Nanobody mutations at the surface of a Christiangramia lumazine-binding protein

The surface this nanobody covers on its target, a lumazine-binding protein from Christiangramia, spans several strands, a helix and nearby loops. The strands present many polar and charged side chains, while the helix mixes hydrophobic residues with lysines.

Target sequence: MKKIIFAAILLLNMTAFSQTEDSLNTPKKLVEDFFKAFHEQDTVKLKSFAVDGMKLQSVSTDTDGNTKITSEVFSKFIKGIASIPSEVPFKEELHEFKIEENGLLATVTTPYSFYYNGNFSHCGVNSFQLVKFDGEWKIVYLIDTRTKKDCN

Starting nanobody: QVQLVESGGGSVQAGGSLRLSCAASGTISSIVVMGWFRQAPGKEREGVAALDIFLGNTYYADSVKGRFTVSLDNAKNTVYLQMNSLKPEDTALYYCAAKESAYPYVFSPIEYDYWGQGTQVTVSA

Structure prediction before any mutation:
């Protein structure tokens, strides 16, 4: 496959411009666009990336060292994003993408750092579950970890 | 259901100190953030301080930074607001609030699921 990729670079330069629409319909691109909409506080676009009733969960450690999971309905998450005043900056910085795609299912794992009002808040890892509906990727589940330990 | 009970309000002269307490009870395992809000007569309710229970992050309004400190006693499920160097403009009804959502603006009242009845703080010149 690498030989075909290197040998096809010349041909794919001619056909790659005609194939850019397909490269824009990827699990990675969906997650990138999700966070762009998140940072822009574009609630209409945020809703468009997910199925109705998408579940969000966050994992953290309580003061006794026990694992805790909290759950949130996507509509409440959307309301929370919409409520941020425009003068309060926030940023989720993604460090890399690990992607596993198997037909109609994809998993996207993204380590991240989160900044709120100019200050470091926490880091963790996002785990997205995506399903393809009629050729279009949608988020069906999101879980993250949240910690202040070993953040780089 | 979560119940929040504030205490520790009162009257002090400018430059004085007060410590507010907020005891949480009920199904508190779902609570992620506890916050303090205040409302002066004729003004809108505003955020004062907040604490993320799991991450330990603290948040302060600019008007109170360096004077107020929020802290948590996990054993008593109680959040404190230590208020030092009080000014007449700190006069307000102070509310404790709690939310189940980790995201992302801690001073938006609409995000808070549970509210106390409030405790009055009066600072005389």
């Amino acid at each position: 496959m690498k030989k075909i990729i290197f040998a096809a670079i010349l041909l794919l330069n001619m056909t790659a411009f005609s194939q850019t629409e397909d490269s824009l319909n990827t699990p990675k691109k969906l997650v990138e666009d999700f966070f762009k909409a998140f940072h822009e506080q574009d609630t209409v676009k945020l809703k468009s990336f997910a199925v109705d009733g998408m579940k969000l969960q966050s994992v953290s450690t309580d003061t006794d060292g026990n694992t805790k999971i909290t759950s949130e309905v996507f509509s409440k998450f959307i309301k929370g994003i919409a409520s941020i005043p425009s003068e309060v900056p926030f940023k989720e910085e993604l460090h890399e993408f690990k992607i596993e795609e198997n037909g109609l299912l994809a998993t996207v794992t993204t380590p991240y750092s989160f900044y709120y009002n100019g200050n470091f808040s926490h880091c963790g890892v996002n785990s997205f579950q995506l399903v393809k509906f009629d050729g279009e990727w949608k988020i069906v589940y999101l879980i993250d970890t949240r910690t202040k330990k070993d953040c780089n | 259901q979560v119940q929040l009970v504030e205490s520790g309000g009162g009257s002090v002269q400018a430059g004085g100190s007060l410590r507010l307490s907020c005891a949480a009870s009920g199904t508190i395992s779902s609570i992620v953030v506890m916050g303090w809000f205040r409302q002066a007569p004729g003004k809108e309710r505003e955020g004062v301080a907040a604490l993320d229970i799991f991450l330990g992050n603290t948040y302060y309004a600019d008007s109170v930074k360096g004077r107020f400190t929020v802290s948590l006693d996990n054993a008593k499920n109680t959040v404190y607001l230590q208020m030092n160097s009080l000014k007449p403009e700190d006069t307000a009804l102070y509310y404790c609030a709690a939310k189940e959502s980790a995201y992302p603006y801690v001073f938006s009242p609409i995000e808070y699921d549970y509210w106390g009845q409030g405790t009055q703080v009066t600072v005389s010149a």

Residues are numbered sequentially along each chain, not by an antibody scheme. The binder's CDR2 loop lies mainly against the strands, and CDR3 reaches the helical stretch around target Lys76 to Ser83. Each round mutates the template, meaning the best design so far. All structures and outcomes here are computed, not measured.

1. Is Tyr105Ile tolerated without loss of affinity? In CDR3, Tyr105 rests against target Ile84, Pro85 and Tyr116. Prediction: No, modelled affinity is lost, and the template stays. Isoleucine keeps target Ile84 but trades Pro85 and Tyr116 for Gly80 and Ile81, and neighbouring CDR3 contacts shift. The shorter, branched side chain probably cannot span the patch that the ring covers.

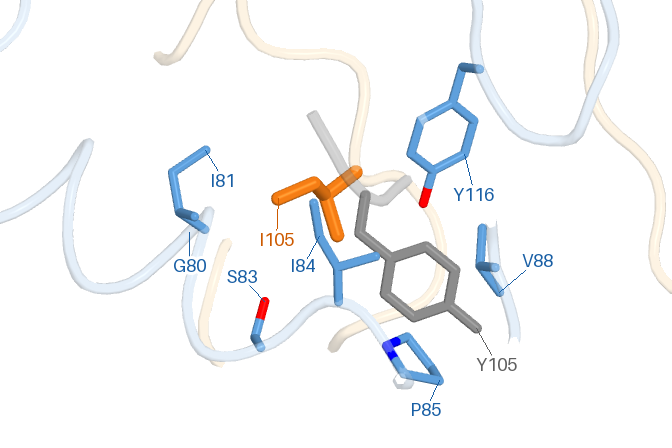
Tyr105Ile, with the old side chain in gray, the new one in orange and target residues, including Ile84, Pro85 and Tyr116, in blue. Each close-up shows one of several predicted models, with close polar atoms joined by dashes; the text goes by what most predictions agree on, which may be fewer bonds.

2. Does Val32Leu + Tyr105Glu make the nanobody bind better? Val32 in CDR1 touches target Thr70, and Tyr105 covers target Ile84, Pro85 and Tyr116. Prediction: No, it is expected to bind far worse, and both mutations are dropped. No reliable bound arrangement emerges. A charge on a largely hydrophobic patch is a plausible cause, but the two effects cannot be separated.

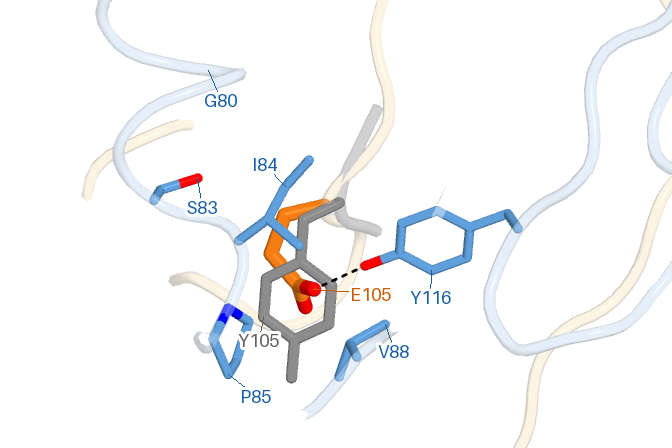
Tyr105Glu beside target Ile84, Pro85 and Tyr116.

3. Is binding gained or reduced with Phe54Ile? This CDR2 ring lies against target Asp62 and Lys68. Prediction: Neither; computed binding is about the same, so Phe54 stays. Isoleucine retains only the contact with target Lys68, which suggests that touching Asp62 adds little.

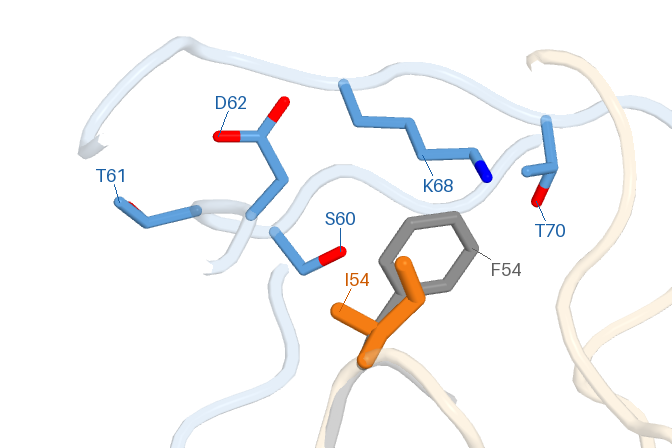
Phe54Ile near target Asp62, Lys68 and Thr70.

4. Is Ser101Thr likely to make the binder stickier? Ser101 in CDR3 touches target Glu72 and hydrogen-bonds to it. Prediction: No, predicted binding hardly changes, and serine stays. Threonine touches Glu72 without the hydrogen bond. Binder Tyr103 gains hydrogen bonds to target Glu72 and the Lys76 backbone while losing its packing against Arg146, so gains and losses may cancel.

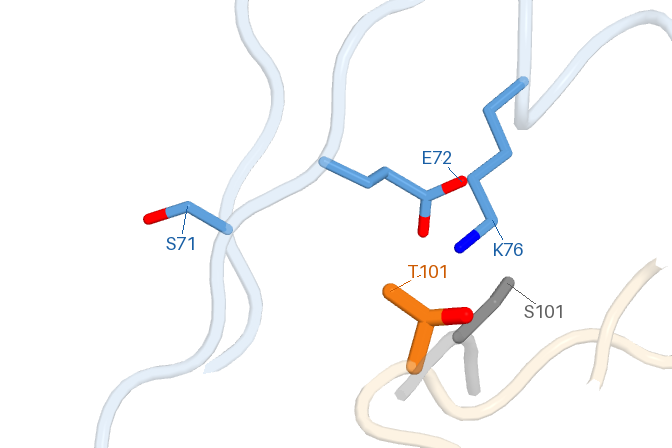
Ser101Thr with target Ser71, Glu72 and Lys76.

5. If the Asn57Ala variant were built, would it beat the template? Asn57 in CDR2 hydrogen-bonds to target Ser121, at both backbone and side chain, and to Lys148, which it also lies against. Prediction: Probably not; it is expected to fall far short, and Asn57 stays. The variant cannot be placed on the target with confidence. Alanine's methyl group makes no hydrogen bonds, so the mutation likely removes a polar anchor.

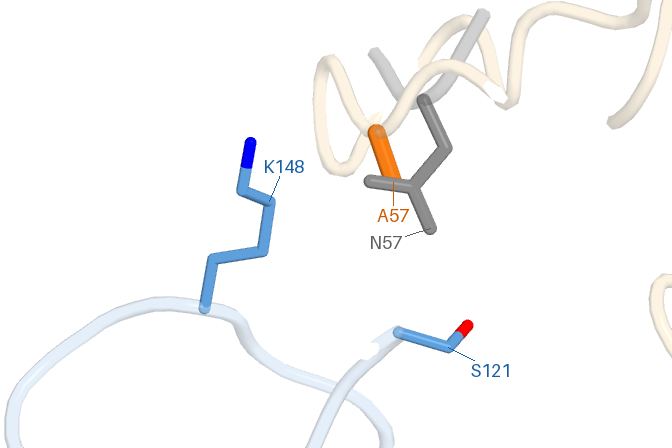
Asn57Ala next to target Ser121 and Lys148.

6. Is Pro104Gly tolerated without loss of affinity? Pro104 in CDR3 sits against target Gly80, Ile81 and Ile84, at the end of the helix. Prediction: Yes, modelled affinity even improves, and Gly104 enters the template. Glycine only grazes this surface, but the binder's Tyr105 backbone now hydrogen-bonds to target Ser83. Binder Glu111 also reaches Ser83, while losing its bond to the target Gly80 backbone. Removing proline's rigid ring may let the loop settle more favorably.

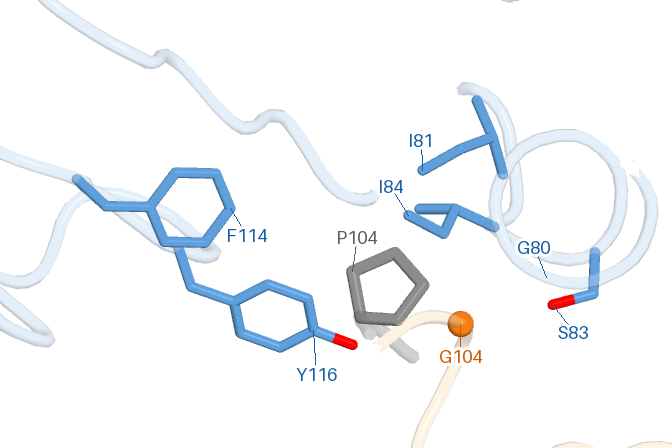
Pro104Gly by target Gly80, Ile81, Ser83 and Ile84.

7. Does Phe54Tyr make the nanobody bind better? In the current template, Phe54 contacts target Lys68 and Thr70. Prediction: No, computed binding stays about the same, and the template is unchanged. Tyrosine meets target Asp62 and Lys68. Its hydroxyl finds no hydrogen bond to the target, which may be why it offers no advantage.

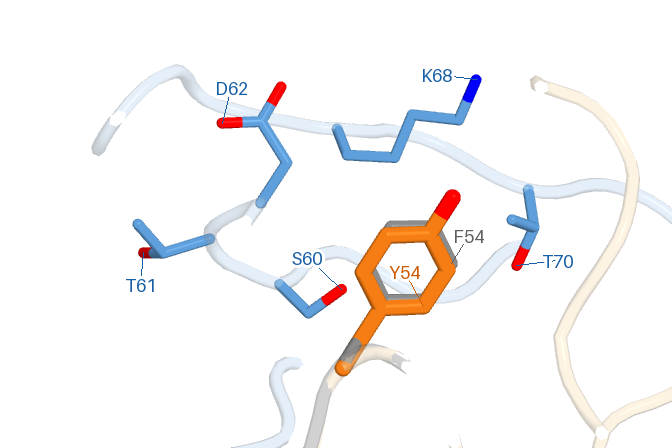
Phe54Tyr alongside target Asp62, Lys68 and Thr70.

8. Is binding gained or reduced with Ser30Asn + Glu111Met? Ser30 in CDR1 has no lasting contact with the target, while Glu111 in CDR3 touches target Ser83. Prediction: Binding is gained in the model, and both mutations are carried forward. Asn30 touches target Thr70 and hydrogen-bonds to the Ser71 backbone. Met111 lies along target Lys79, Gly80 and Ser83. The amide's longer reach and methionine's flexible, nonpolar chain could each help, but neither is tested alone.

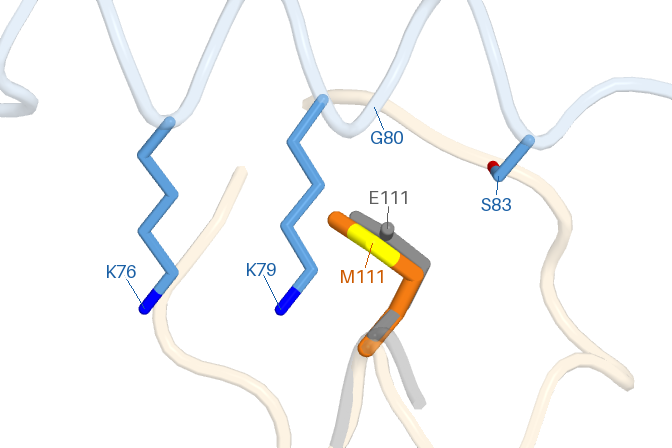
Glu111Met with target Lys79, Gly80 and Ser83.

9. Is Ser101Trp likely to make the binder stickier? Ser101 now hydrogen-bonds to target Glu72 and touches Lys76. Prediction: No, it is predicted to be less sticky, so serine stays. Tryptophan spreads over target Leu56, Gln57, Thr70, Ser71 and Glu72. However, binder Asn30 loses its hold on Thr70 and Ser71, and binder Phe54 leaves target Ser60. The bulky ring appears to gain its contacts by displacing its neighbours.

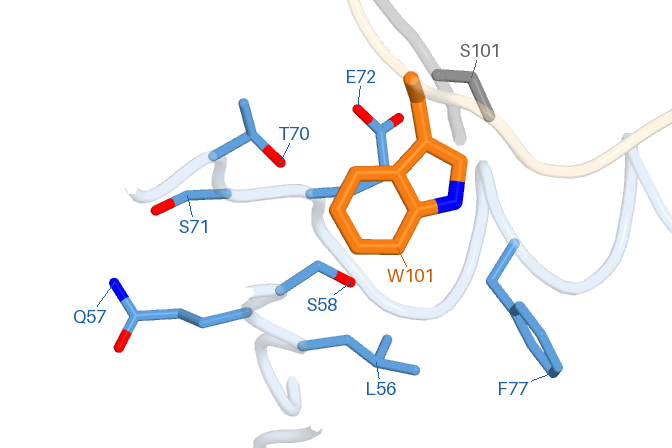
Ser101Trp among target Leu56, Gln57, Thr70, Ser71 and Glu72.

10. If the Tyr103Phe variant were built, would it beat the template? Tyr103 in CDR3 nestles among target Leu56, Glu72, Phe77 and Arg146, and hydrogen-bonds to the arginine. Prediction: Probably not; they are expected to be about even, and Tyr103 stays. Phenylalanine keeps all those partners except Arg146, and binder Phe54 loses target Thr70. The ring seems to matter more than its hydroxyl.

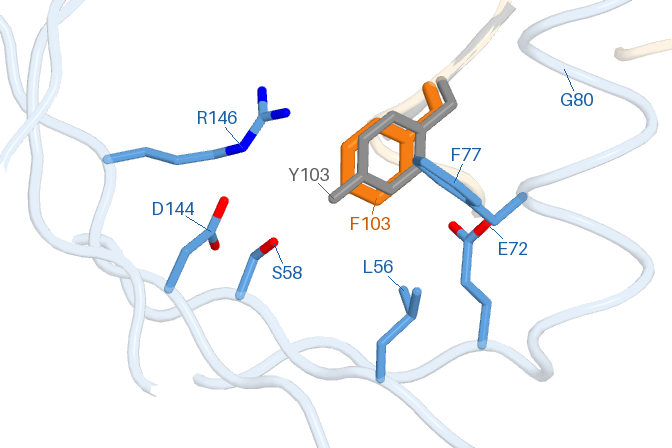
Tyr103Phe amid target Leu56, Glu72, Phe77 and Arg146.

11. Is Gly56Leu tolerated without loss of affinity? Gly56 in CDR2 makes no consistent contact with the target. Prediction: Yes, and computed affinity rises, so the mutation joins the template. The new leucine reaches Thr63 in a target loop. Binder framework residue Asn74 gains a hydrogen bond to target Asp64, and binder Tyr103 gains contact with target Ile81. Leucine probably fills unused space at the edge of the interface.

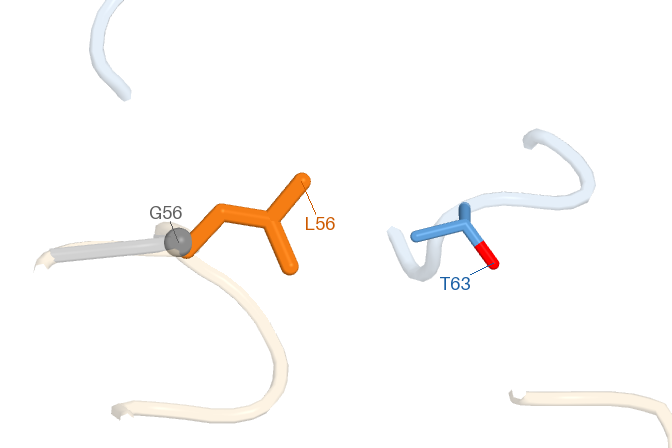
Gly56Leu and target Thr63.

12. Does Ser29Lys + Ser101Phe make the nanobody bind better? Ser29 in CDR1 brushes target Ile69 and Thr70, while Ser101 hydrogen-bonds to target Glu72 and touches Lys76. Prediction: No, modelled binding is worse, and neither mutation is kept. Lys29 only skims target Lys68, and Phe101 contacts target Glu72, Lys76 and Phe77 without the hydrogen bond. Binder Asn30 again loses its contacts, and binder Phe54 loses target Thr70. The resemblance to round 9 points to bulk at position 101, though Lys29 may contribute.

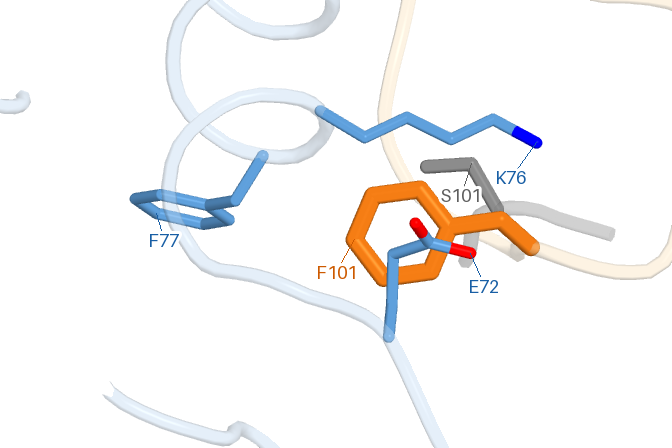
Ser101Phe near target Glu72, Lys76 and Phe77.

13. Is binding gained or reduced with Phe54Tyr on the present template? Phe54 now lies across target Ser60, Asp62, Lys68 and Thr70. Prediction: Neither; predicted binding is essentially unchanged, and Phe54 stays. Tyrosine touches the same residues, so the hydroxyl again seems to add nothing.

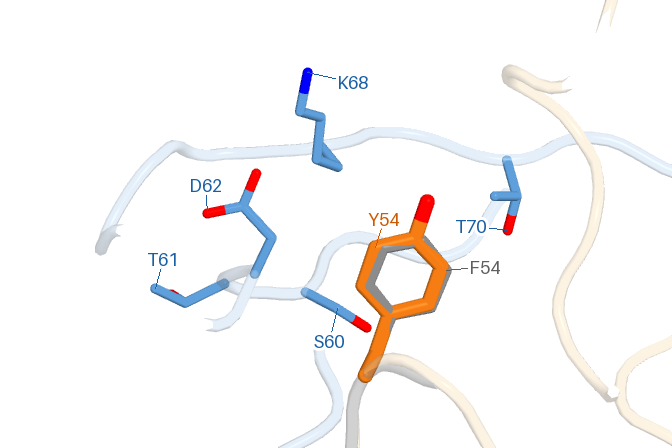
Phe54Tyr with target Ser60, Asp62, Lys68 and Thr70.

14. Is Ile110Ser likely to make the binder stickier? Ile110 in CDR3 leans on target Lys79. Prediction: No, binding is expected to stay level, and Ile110 remains. Ser110 hydrogen-bonds to the same lysine through its backbone, perhaps making up for the lost nonpolar contact.

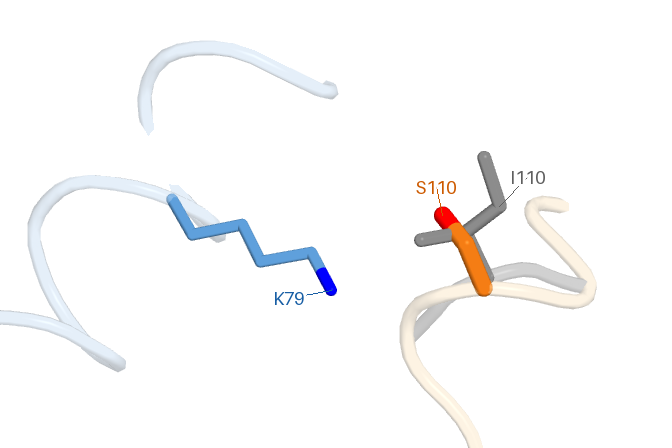
Ile110Ser beside target Lys79.

15. If the Gly104Gln variant were built, would it beat the template? Gly104 makes only glancing contact with target Gly80, Ser83, Ile84 and Tyr116. Prediction: Probably not; its computed binding falls short, so glycine stays. Glutamine presses against target Gly80, but the backbone hydrogen bonds from binder Ala102 to target Glu72 and from binder Tyr105 to target Ser83 disappear. Binder Tyr103 also leaves Glu72. Like proline, glutamine may hinder a loop shape that glycine allows.

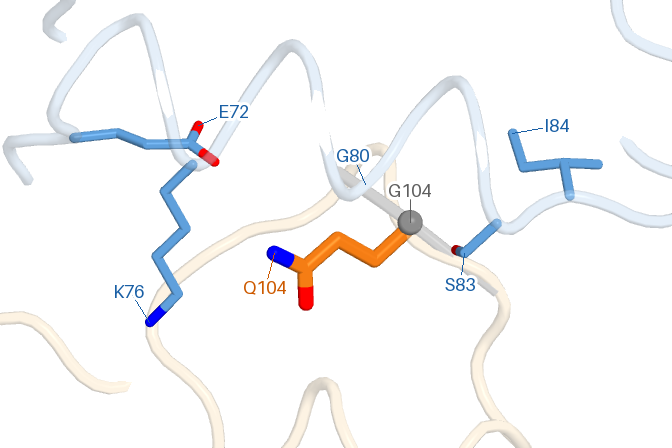
Gly104Gln near target Glu72, Gly80, Ser83 and Ile84.

16. Is Ser101Asp tolerated without loss of affinity? Ser101 still hydrogen-bonds to target Glu72 and rests against Lys76. Prediction: Yes, modelled affinity is about unchanged, and the template keeps serine. Aspartate still touches Lys76 but brings its negative charge close to that of Glu72. Binder Asn30 loses target Thr70, and binder Tyr103 exchanges target Glu72 for Phe38 and Arg146. The nearby lysine may offset the repulsion, though the contacts do not fully explain the tolerance.

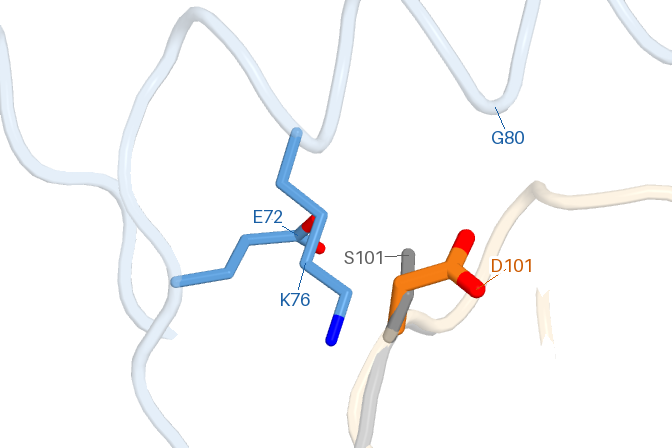
Ser101Asp with target Glu72, Lys76 and Gly80.

The best design is the template from round 11, carrying Ser30Asn + Gly56Leu + Pro104Gly + Glu111Met. It is predicted to bind far better than the starting nanobody, and its interface is modelled with confidence.

Final nanobody: QVQLVESGGGSVQAGGSLRLSCAASGTISNIVVMGWFRQAPGKEREGVAALDIFLLNTYYADSVKGRFTVSLDNAKNTVYLQMNSLKPEDTALYYCAAKESAYGYVFSPIMYDYWGQGTQVTVSA

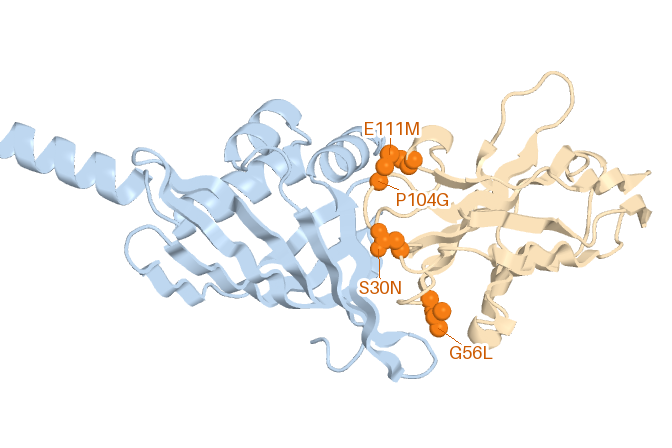
The whole final complex, with the target in pale blue, the binder in pale orange and the side chains that differ from the start as orange spheres.

On the strands and adjoining loops, the predictions favor Asn57 as a polar anchor to target Ser121 and Lys148, with leucine at binder position 56 reaching target Thr63. Binder position 54 accepts phenylalanine, tyrosine or isoleucine. Binder Leu55, against target His122 and Arg146 to Lys148, and binder Asp113, in a salt bridge with target Lys76, also belong to the interface, though their importance is untested.

Along the helix, the predictions favor an aromatic ring at binder position 103 against target Phe77, glycine at 104 and tyrosine at 105 beside target Pro85. Binder Met111 on the helix and Asn30 at the target Ser71 backbone are favored as a pair. Binder position 101 suits a small polar residue (serine, threonine or aspartate), and 110 takes isoleucine or serine.

The predictions argue against large aromatics at binder position 101, proline or glutamine at 104, alanine at 57, isoleucine at 105, and Val32Leu + Tyr105Glu. They favor added contacts that leave the neighbouring hydrogen bonds largely in place.